The starting design was a 118-residue nanobody, modelled against an ESAT-6 protein from the type VII secretion system of Thermomonosporaceae. It lay across the target's proline-rich N-terminal stretch and one face of a long helix.

Target: MSTYPPSPGTLRSPSDPPPAGDTQRPNPEYADLYQAYQRAFESAHTLEKALDPPVRTAGDAWVGPAARGWQNDLETQRGELKKAATQILWDIYGALSKVPPFIPK

Starting nanobody: QVQLVESGGGLVQAGGSLRLSCAASGSIFSLFSMGWYRQAPGKQRDFLAVILRSGYIDYADSVKGRFTISRDNAKNTAYLQMNSLKVEDTAVYYCAAEDSSRPFLRYWGQGTQVTVSS

Predicted complex (target, then binder):
Amino acid sequence: MSTYPPSPGTLRSPSDPPPAGDTQRPNPEYADLYQAYQRAFESAHTLEKALDPPVRTAGDAWVGPAARGWQNDLETQRGELKKAATQILWDIYGALSKVPPFIPK
Amino acid sequence: QVQLVESGGGLVQAGGSLRLSCAASGSIFSLFSMGWYRQAPGKQRDFLAVILRSGYIDYADSVKGRFTISRDNAKNTAYLQMNSLKVEDTAVYYCAAEDSSRPFLRYWGQGTQVTVSS
């Protein structure tokens, strides 16, 4: 579980045509989980991008023991956030796999 | 609402290449995640690739290394470059768009046929 689960595009959307047509409707529980997964997936990647290493400043003034310490702290925080986001995504993905996307009308 | 039109399909020999295009209209393209799917006769529609609005890209294992998704927001178009094509890649190819700020709407194109001959 060190990587993110499959993207939302790998799942049936609640807006897809139901396999049994007019006799089915989207399962509201699945639809809520799908929306949560979609939003969480986008947020995890947006947050990870926002935490990219800072642009290195020109010259040596920004390179020293304090700067190295700050860069190490940032990398540790990035790792912890990725672990948390990964767990959240796998929890939602797992819940989605237990719920049918469509149910009888 | 958004309308999607796929193009670039056709007949190609195994080992060959095709580039599919998906032109979008009716909404702000840069707000959407764009994806490519395919459906072979008698099979479920399969995920191939996605490019999120954030720039994140993911591929199905079966096409990783052979297919490349990209987008050009100025032209409101997503692309699928397909290289090293195999007979099992024969399918109708669909593009899809999702707006992650809206609940669970996935818009579909009408599809373009790709046939790979041996």
């Amino acid at each position: 579980m060190s990587t993110y689960p499959p993207s939302p595009g790998t799942l049936r959307s609640p807006s897809d045509p139901p396999p049994a047509g007019d006799t089915q409707r989207p399962n509201p529980e699945y639809a809520d989980l799908y929306q949560a997964y979609q939003r969480a997936f986008e947020s995890a990647h947006t947050l990870e991008k926002a935490l990219d290493p800072p642009v290195r400043t020109a010259g040596d003034a920004w390179v020293g023991p304090a700067a190295r310490g700050w860069q190490n702290d940032l990398e540790t925080q990035r790792g912890e956030l990725k672990k948390a986001a990964t767990q959240i995504l796998w929890d939602i993905y797992g819940a989605l796999s237990k719920v049918p996307p469509f149910i009888p009308k | 609402q958004v309308q999607l039109v796929e193009s670039g399909g056709g007949l190609v020999q195994a080992g060959g290449s095709l580039r599919l295009s998906c032109a979008a209209s009716g909404s702000i393209f840069s707000l959407f995640s764009m994806g490519w799917y395919r459906q072979a006769p008698g099979k479920q529609r399969d995920f191939l690739a996605v490019i999120l609005r954030s720039g994140y890209i993911d591929y199905a294992d079966s096409v990783k290394g052979r297919f490349t998704i990209s987008r050009d927001n100025a032209k409101n178009t997503a692309y699928l470059q397909m290289n090293s094509l195999k007979v099992e890649d024969t399918a109708v190819y669909y593009c899809a768009a999702e707006d992650s700020s809206r609940p669970f709407l996935r818009y579909w194109g009408q599809g373009t046929q790709v046939t790979v001959s041996s």

All structures here were computed, and every change in binding is a prediction of how well a variant's interface holds together, with nothing measured. Residues are numbered sequentially along each chain, without an antibody numbering scheme.

In the binder's CDR2, Leu52, Arg53, Ser54 and Tyr56 covered the target helix around Phe41, Glu42, His45 and Lys49. Framework residues Tyr37 and Phe47 met the target around Gly9. From CDR3, Glu98 hydrogen-bonded to target Tyr34, while Arg106 reached into the N-terminal stretch.

The first step, Arg106Pro, was predicted to be severely damaging. The arginine had hydrogen-bonded to the target's Tyr34 and the backbone of Pro8 and Leu11, rested against Ser13 and formed a salt bridge with Asp16, while its own backbone bonded to Ser15. Proline has no such reach or charge and lacks a backbone NH, which probably explains why the variant could not be placed reliably. The starting design remained the running best.

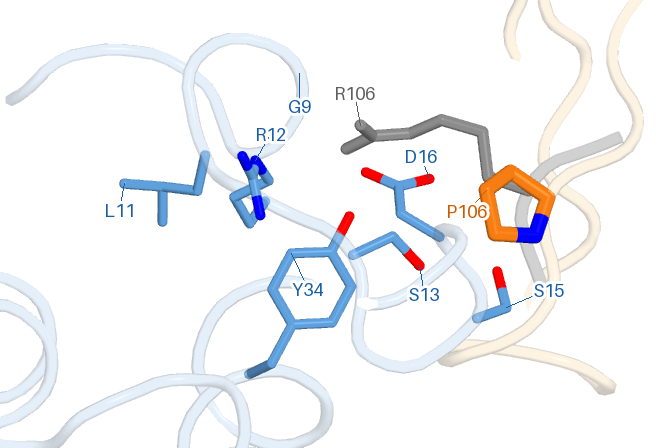
Arg106Pro laid onto the earlier pose, with the old side chain in gray, the new one in orange and target residues, including Leu11, Asp16 and Tyr34, in blue. Only one of the repeated predictions is pictured each time, with dashes for its possible hydrogen bonds; the text goes by what most predictions agree on, which may be fewer bonds.

Val50Ile/Ser100Leu was predicted to be tolerated, with no real change. Leu100 kept the serine's contact with target Glu42 and extended to Gln38, while Ile50 only grazed the target. Binder Ser54 gained hydrogen bonds, but Arg106 lost its bond to target Pro8. The extra hydrophobic bulk brought no net benefit and was not kept.

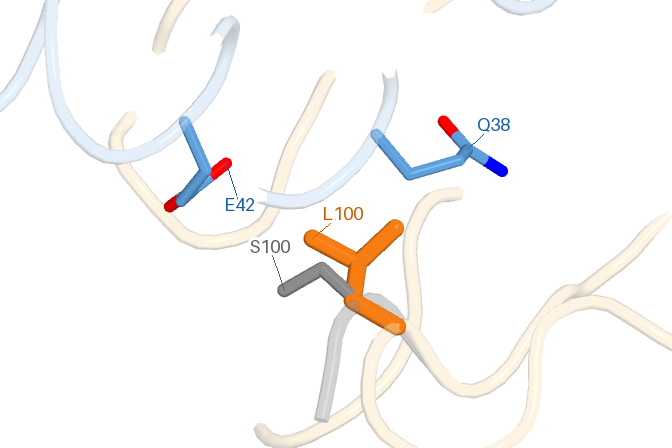
Ser100Leu beside target Gln38 and Glu42.

The prediction for Ser54Glu/Tyr56Phe was also neutral. Phe56 lay against target Phe41 and His45 as the tyrosine had, suggesting that the ring mattered more than the hydroxyl. Glu54 brought a negative charge close to target Glu42 but preserved the backbone hydrogen bond to Lys49. The running best was unchanged.

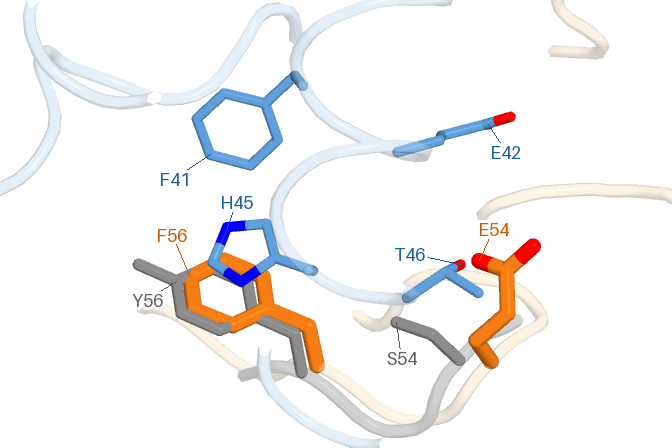
Ser54Glu/Tyr56Phe with target Phe41, Glu42, His45 and Thr46.

Next came Glu98Ser/Pro103Asn/Arg106Thr, predicted to be highly damaging. No dependable pose emerged. Serine and threonine are probably too short to replace the bonds that Glu98 and Arg106 made to target Tyr34, and Pro103 had rested on target Gln35, but the three effects could not be separated.

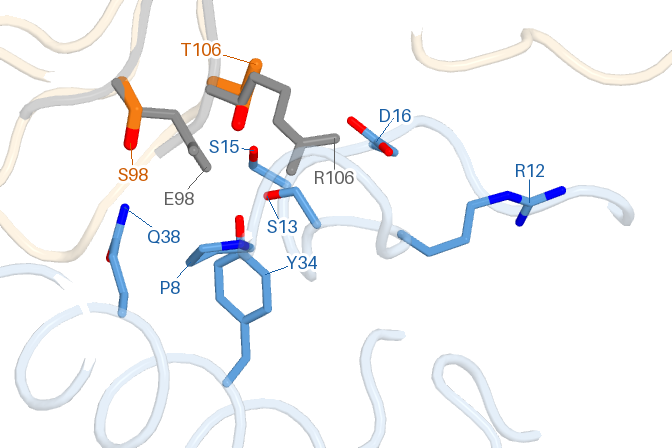
Arg106Thr and Glu98Ser laid onto the earlier pose, near target Pro8, Asp16, Tyr34 and Gln38.

Leu52Ser/Glu98Trp/Arg106Tyr was likewise predicted to be very damaging, and its placement was uncertain. It removed the leucine lying on target Phe41 and put bulky rings where two charged side chains had bonded to target Tyr34. Any of these mutations could have contributed.

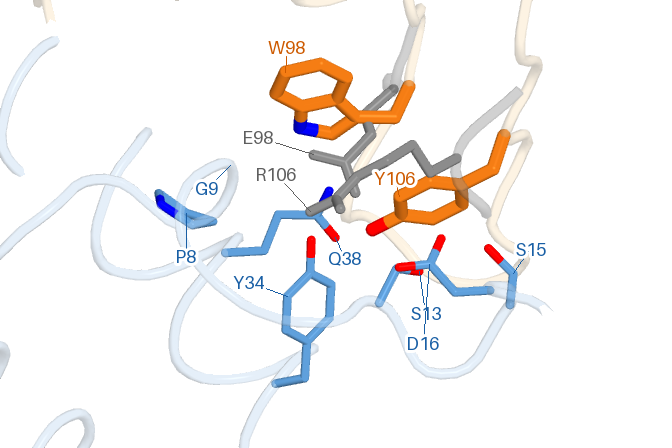
Arg106Tyr and Glu98Trp overlaid on the earlier pose, with target Ser13, Asp16, Tyr34 and Gln38.

On its own, Arg53His was predicted to be tolerated. The arginine had leaned against target Glu42, and histidine hydrogen-bonded to the same residue. One polar contact apparently stood in for another, and the starting design stayed in place.

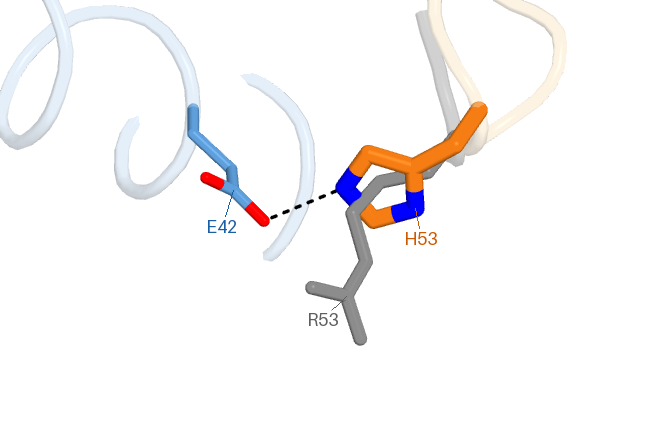
Arg53His next to target Glu42.

Ser54Asp came out neutral in the prediction and was not adopted. Its backbone still bonded to target Lys49, and binder Ser100 picked up a hydrogen bond to target Glu42. A contact made through the main chain can survive a change of side chain, which may be why both acidic residues were accepted here.

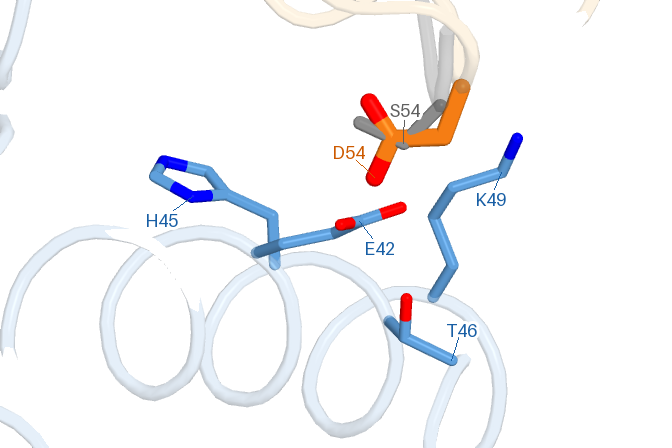
Ser54Asp among target Glu42, His45, Thr46 and Lys49.

Heavy damage was predicted for Ser54Pro/Ser101Ala/Arg106Tyr, which had no trustworthy pose. Ser101 had only brushed target Arg39, so the likelier causes were the loss of the Arg106 network and a proline constraining the backbone that bonded to target Lys49.

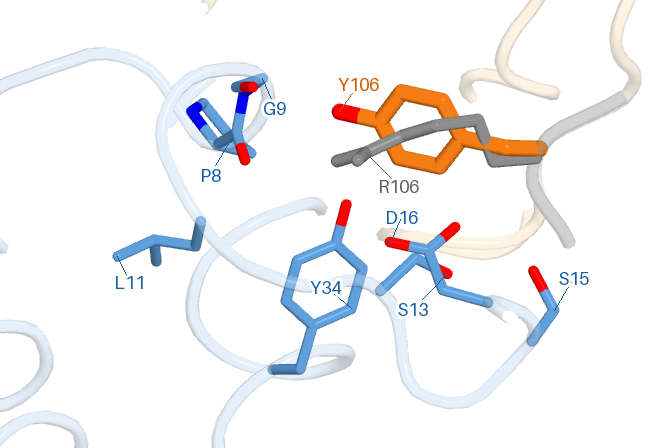
Arg106Tyr laid onto the earlier pose, beside target Pro8, Leu11, Asp16 and Tyr34.

The single mutation Leu52Lys was predicted to be severely damaging. Leucine had sat against target Phe41 and Glu42, and with lysine the binder found no convincing position. A positive charge might look attractive so near a glutamate, but the result suggests that this site needed a nonpolar partner for the phenylalanine ring.

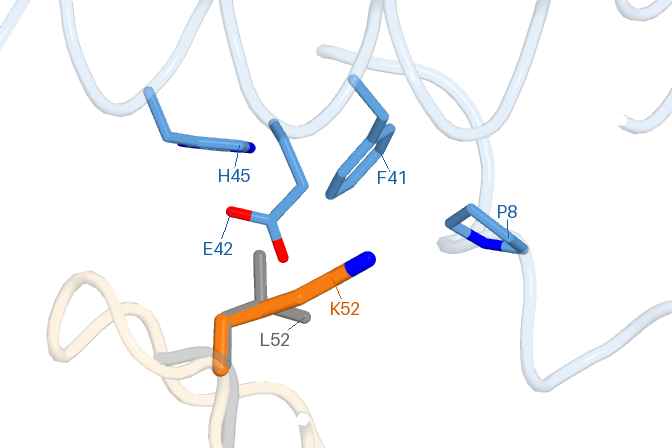
Leu52Lys overlaid on the earlier pose, with target Pro8, Phe41, Glu42 and His45.

Leu105Arg was predicted to be advantageous and became the running best. Both leucine and arginine made only glancing contact with target Ser15, so the local contacts do not explain the gain. The visible change was over in CDR2, where Ser54 now hydrogen-bonded to target Glu42 and His45 and settled against the histidine, perhaps through a small shift of the whole binder.

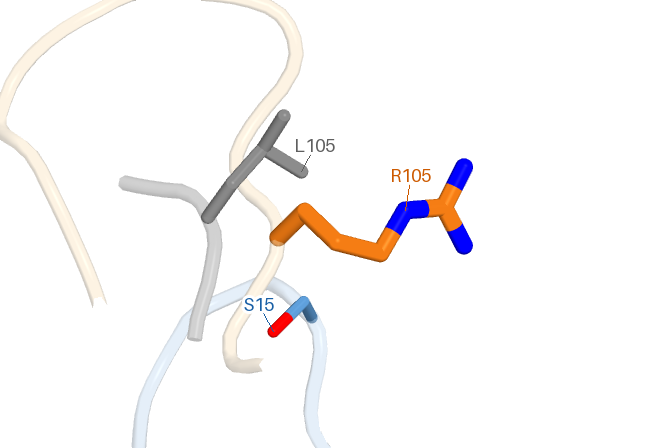
Leu105Arg near target Ser15.

Built on that design, Phe104Lys was predicted to be damaging and was dropped. The phenylalanine had nestled among target Pro14, Ala31, Tyr34 and Gln35. Lysine kept only Ala31 and added a salt bridge to Asp32, while binder Ser54 lost its new contacts. Even with another salt bridge, from binder Arg53 to target Glu42, charge pairing seemed a poor trade for the ring's broad packing.

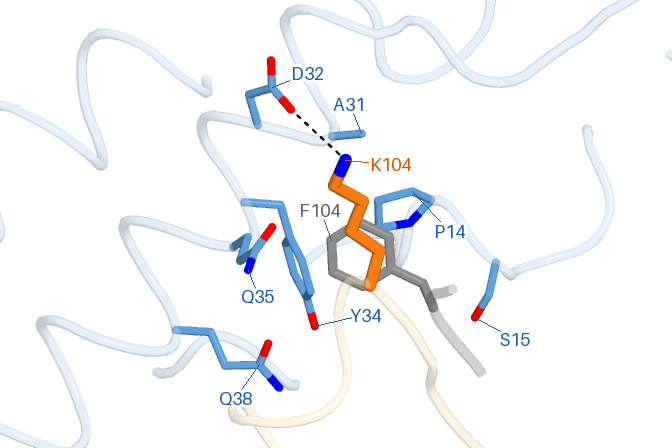
Phe104Lys with target Pro14, Ala31, Asp32, Tyr34 and Gln35.

The next step, Ser33Leu/Arg53Trp/Phe104Tyr, was predicted to be advantageous, and all three mutations were carried forward. Position 33 exchanged a hydrogen bond to target Glu42 for nonpolar contact with Pro8. Tyr104 lay along target Gln35, Gln38 and Arg39, hydrogen-bonding to Glu42 and, through its backbone, to Gln35. Binder Phe32 also joined in, against target Pro8, Gln38 and Glu42. Trp53, however, gave up the arginine's hold on Glu42 and found no stable partner. The gain belongs to the set, and not every member need have helped.

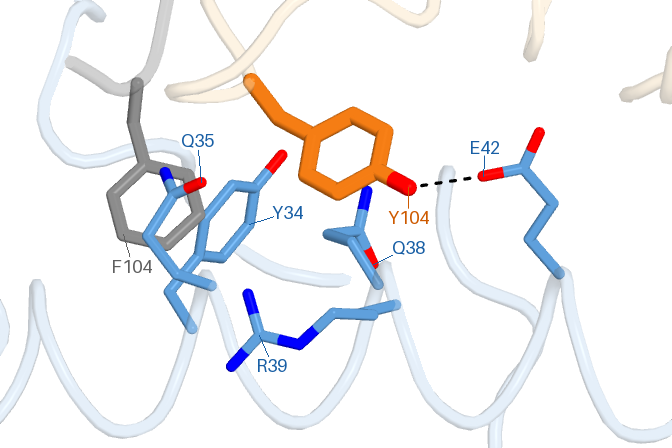
Phe104Tyr, with the old binder laid onto the new pose, beside target Gln35, Gln38, Arg39 and Glu42.

Leu33Arg/Ser54Arg/Pro103Ile was predicted to be strongly damaging, leaving no reliable complex to inspect. Leu33 had rested on target Pro8 and Ser54 on His45, whereas Pro103 hardly reached Gln35. Large positive side chains may have fitted badly against the target's proline or near its Lys49, though a change in the shape of CDR3 was also possible.

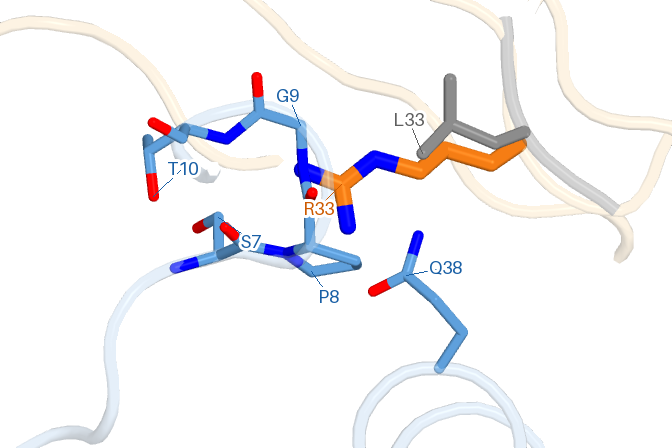
Leu33Arg laid onto the earlier pose, near target Ser7, Pro8, Gly9 and Gln38.

With Trp53Arg/Pro103Gly the predicted effect was advantageous, giving a new running best. The restored Arg53 formed a salt bridge with target Glu42, where tryptophan had made no lasting contact. Gly103, like the proline, only skimmed target Gln35, and elsewhere binder Val50 and Glu98 closed up against target Gly9 and Tyr34, respectively. The salt bridge is an appealing explanation, but glycine's flexibility may also have helped CDR3 settle.

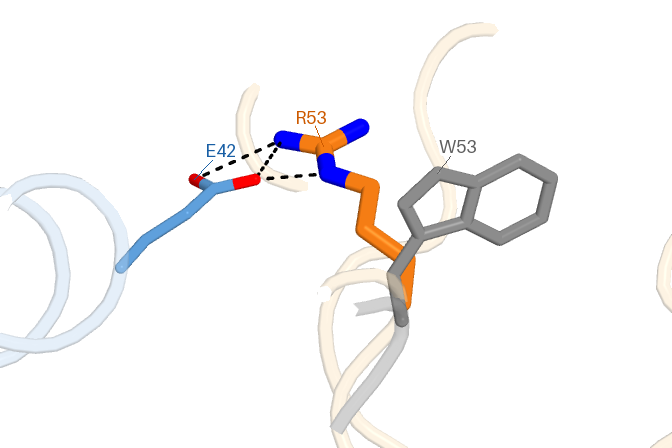
Trp53Arg beside target Glu42.

Glu98Tyr/Gly103Asp was predicted to be highly damaging, and the binder could no longer be positioned with confidence. Glu98 had hydrogen-bonded to target Tyr34 and Gln38, in a space that may be too tight for a ring. Aspartate also added charge and restricted the backbone at 103, so the cause remained ambiguous.

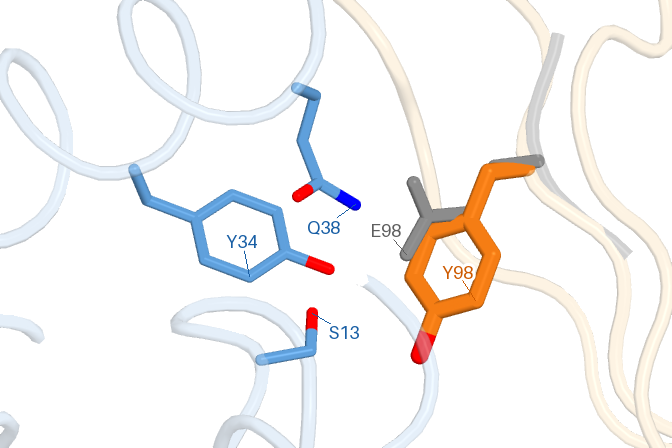
Glu98Tyr overlaid on the earlier pose, with target Ser13, Tyr34 and Gln38.

Arg106Tyr, now made alone, was predicted to be severely damaging. Again there was no credible pose, and this time no companion mutation could account for it. A rigid ring with one hydroxyl presumably cannot bridge the target's Pro8 and Leu11 backbone and Tyr34 as arginine's branched, hydrogen-donating tip did.

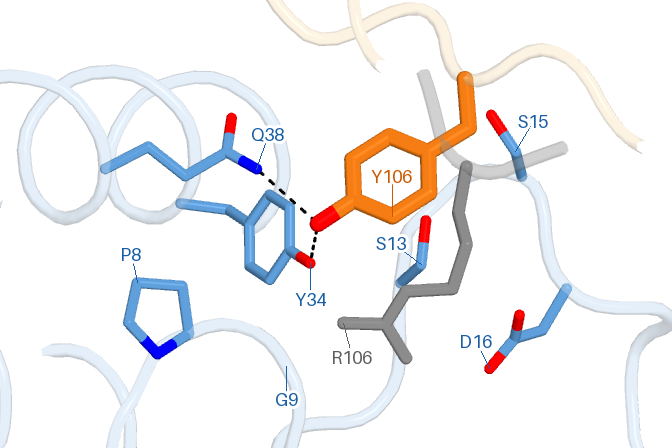
Arg106Tyr among target Pro8, Ser13, Ser15, Asp16 and Tyr34.

For Leu33Trp/Ser54Leu/Arg106Asn, the predicted damage was large. Asn106 hydrogen-bonded to target Ser13 and Asp16 but did not reach Pro8, Leu11 or Tyr34. Trp33 touched target Gly9 instead of Pro8, and Leu54 lay on His45 and Thr46 without the bond to Lys49. Binder Phe47, Val50 and Leu52 also lost contacts around target Pro8 and Gly9, suggesting that the grip on the N-terminal stretch had loosened.

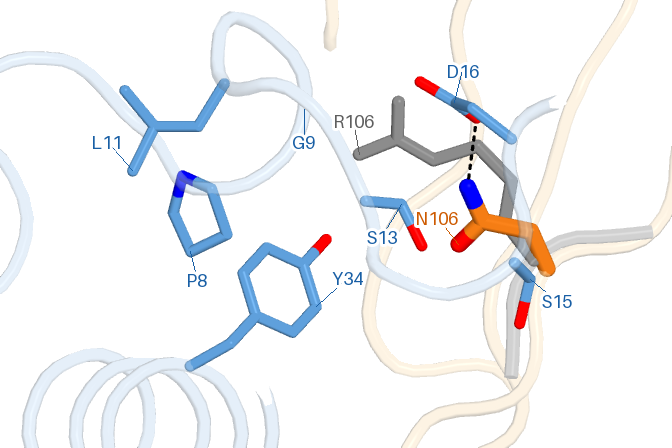
Arg106Asn with target Leu11, Ser13, Ser15, Asp16 and Tyr34.

Arg53Ile was predicted to be damaging and was set aside. Isoleucine still touched target Glu42 and bonded to it through the backbone, and binder Leu52 and Ser54 gained contacts there too. But the salt bridge was gone, and binder Phe32 came away from target Pro8, Gln38 and Glu42. Together with the tolerated histidine, this suggests that Glu42 was better served by a polar side chain at 53.

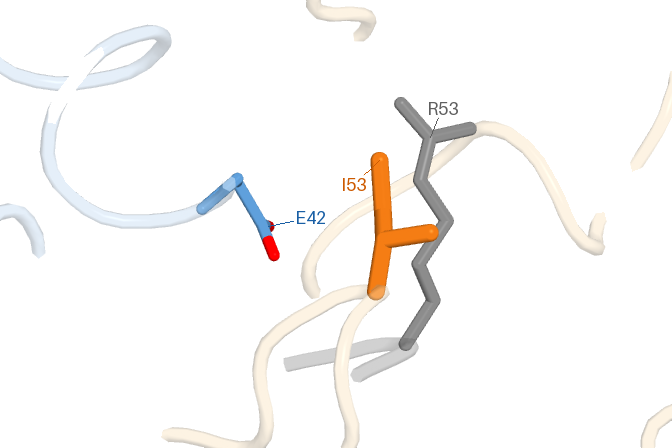
Arg53Ile next to target Glu42.

Leu52Phe/Asp58Thr was also predicted to be damaging. Phe52 met target Pro8 and Phe41 just as leucine had, while Thr58 stayed against target Ser7 but lost the aspartate's hydrogen bond. Binder Leu33 slipped off target Pro8, and Tyr56 off Tyr4 and Ser7, although Arg106 regained its salt bridge to Asp16. Crowding by the larger ring or the missing hydrogen bond could have been responsible.

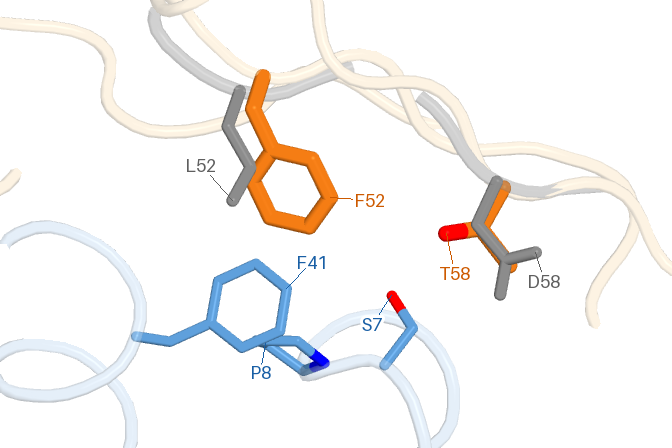
Leu52Phe/Asp58Thr with target Ser7, Pro8 and Phe41.

The best design overall was therefore the one produced by Trp53Arg/Pro103Gly. It differed from the start by Ser33Leu/Pro103Gly/Phe104Tyr/Leu105Arg, and its confidently modelled interface was predicted to be far better.

Final nanobody: QVQLVESGGGLVQAGGSLRLSCAASGSIFSLFLMGWYRQAPGKQRDFLAVILRSGYIDYADSVKGRFTISRDNAKNTAYLQMNSLKVEDTAVYYCAAEDSSRGYRRYWGQGTQVTVSS

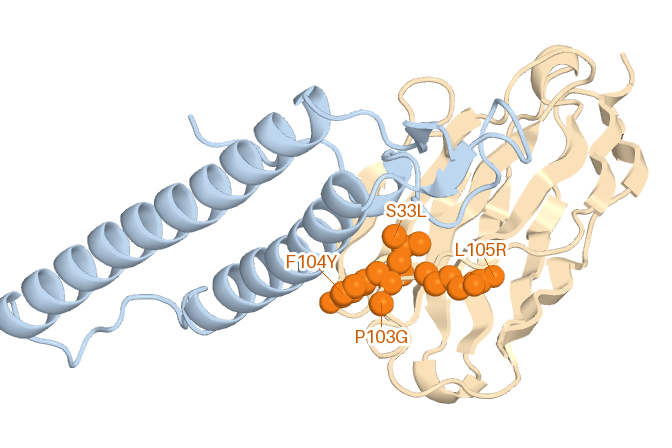
The whole final complex, with the target in pale blue, the binder in pale orange and the side chains that differ from the start as orange spheres.

The predictions favored a binder that held the target's N-terminal stretch and its helix together. The clearest requirement was arginine at binder position 106, linking the target's Pro8 and Leu11 backbone to Tyr34: every variant without it fared far worse. Glu98 supplied another polar partner for Tyr34, though it was never changed alone. Around target Pro8, Gly9 and Phe41, the preferred surface was largely nonpolar, built from binder Phe32, Leu33, Phe47, Val50 and especially Leu52, with an aromatic ring at 56. Binder Tyr37, Asp58 and Trp108 added hydrogen bonds to the N-terminal stretch.

Along the helix, the predictions favored an aromatic residue at binder position 104 and a polar partner for target Glu42, such as arginine, at 53. Arginine at 105 helped for reasons the contacts left unclear, while Leu33, Gly103 and Tyr104 were supported only in combination. Position 54 accepted serine or an acidic residue, with the backbone bond to target Lys49 intact. The mutations to avoid were any replacement of Arg106, lysine at 52 or 104, isoleucine at 53 and, less certainly, bulky rings at 98.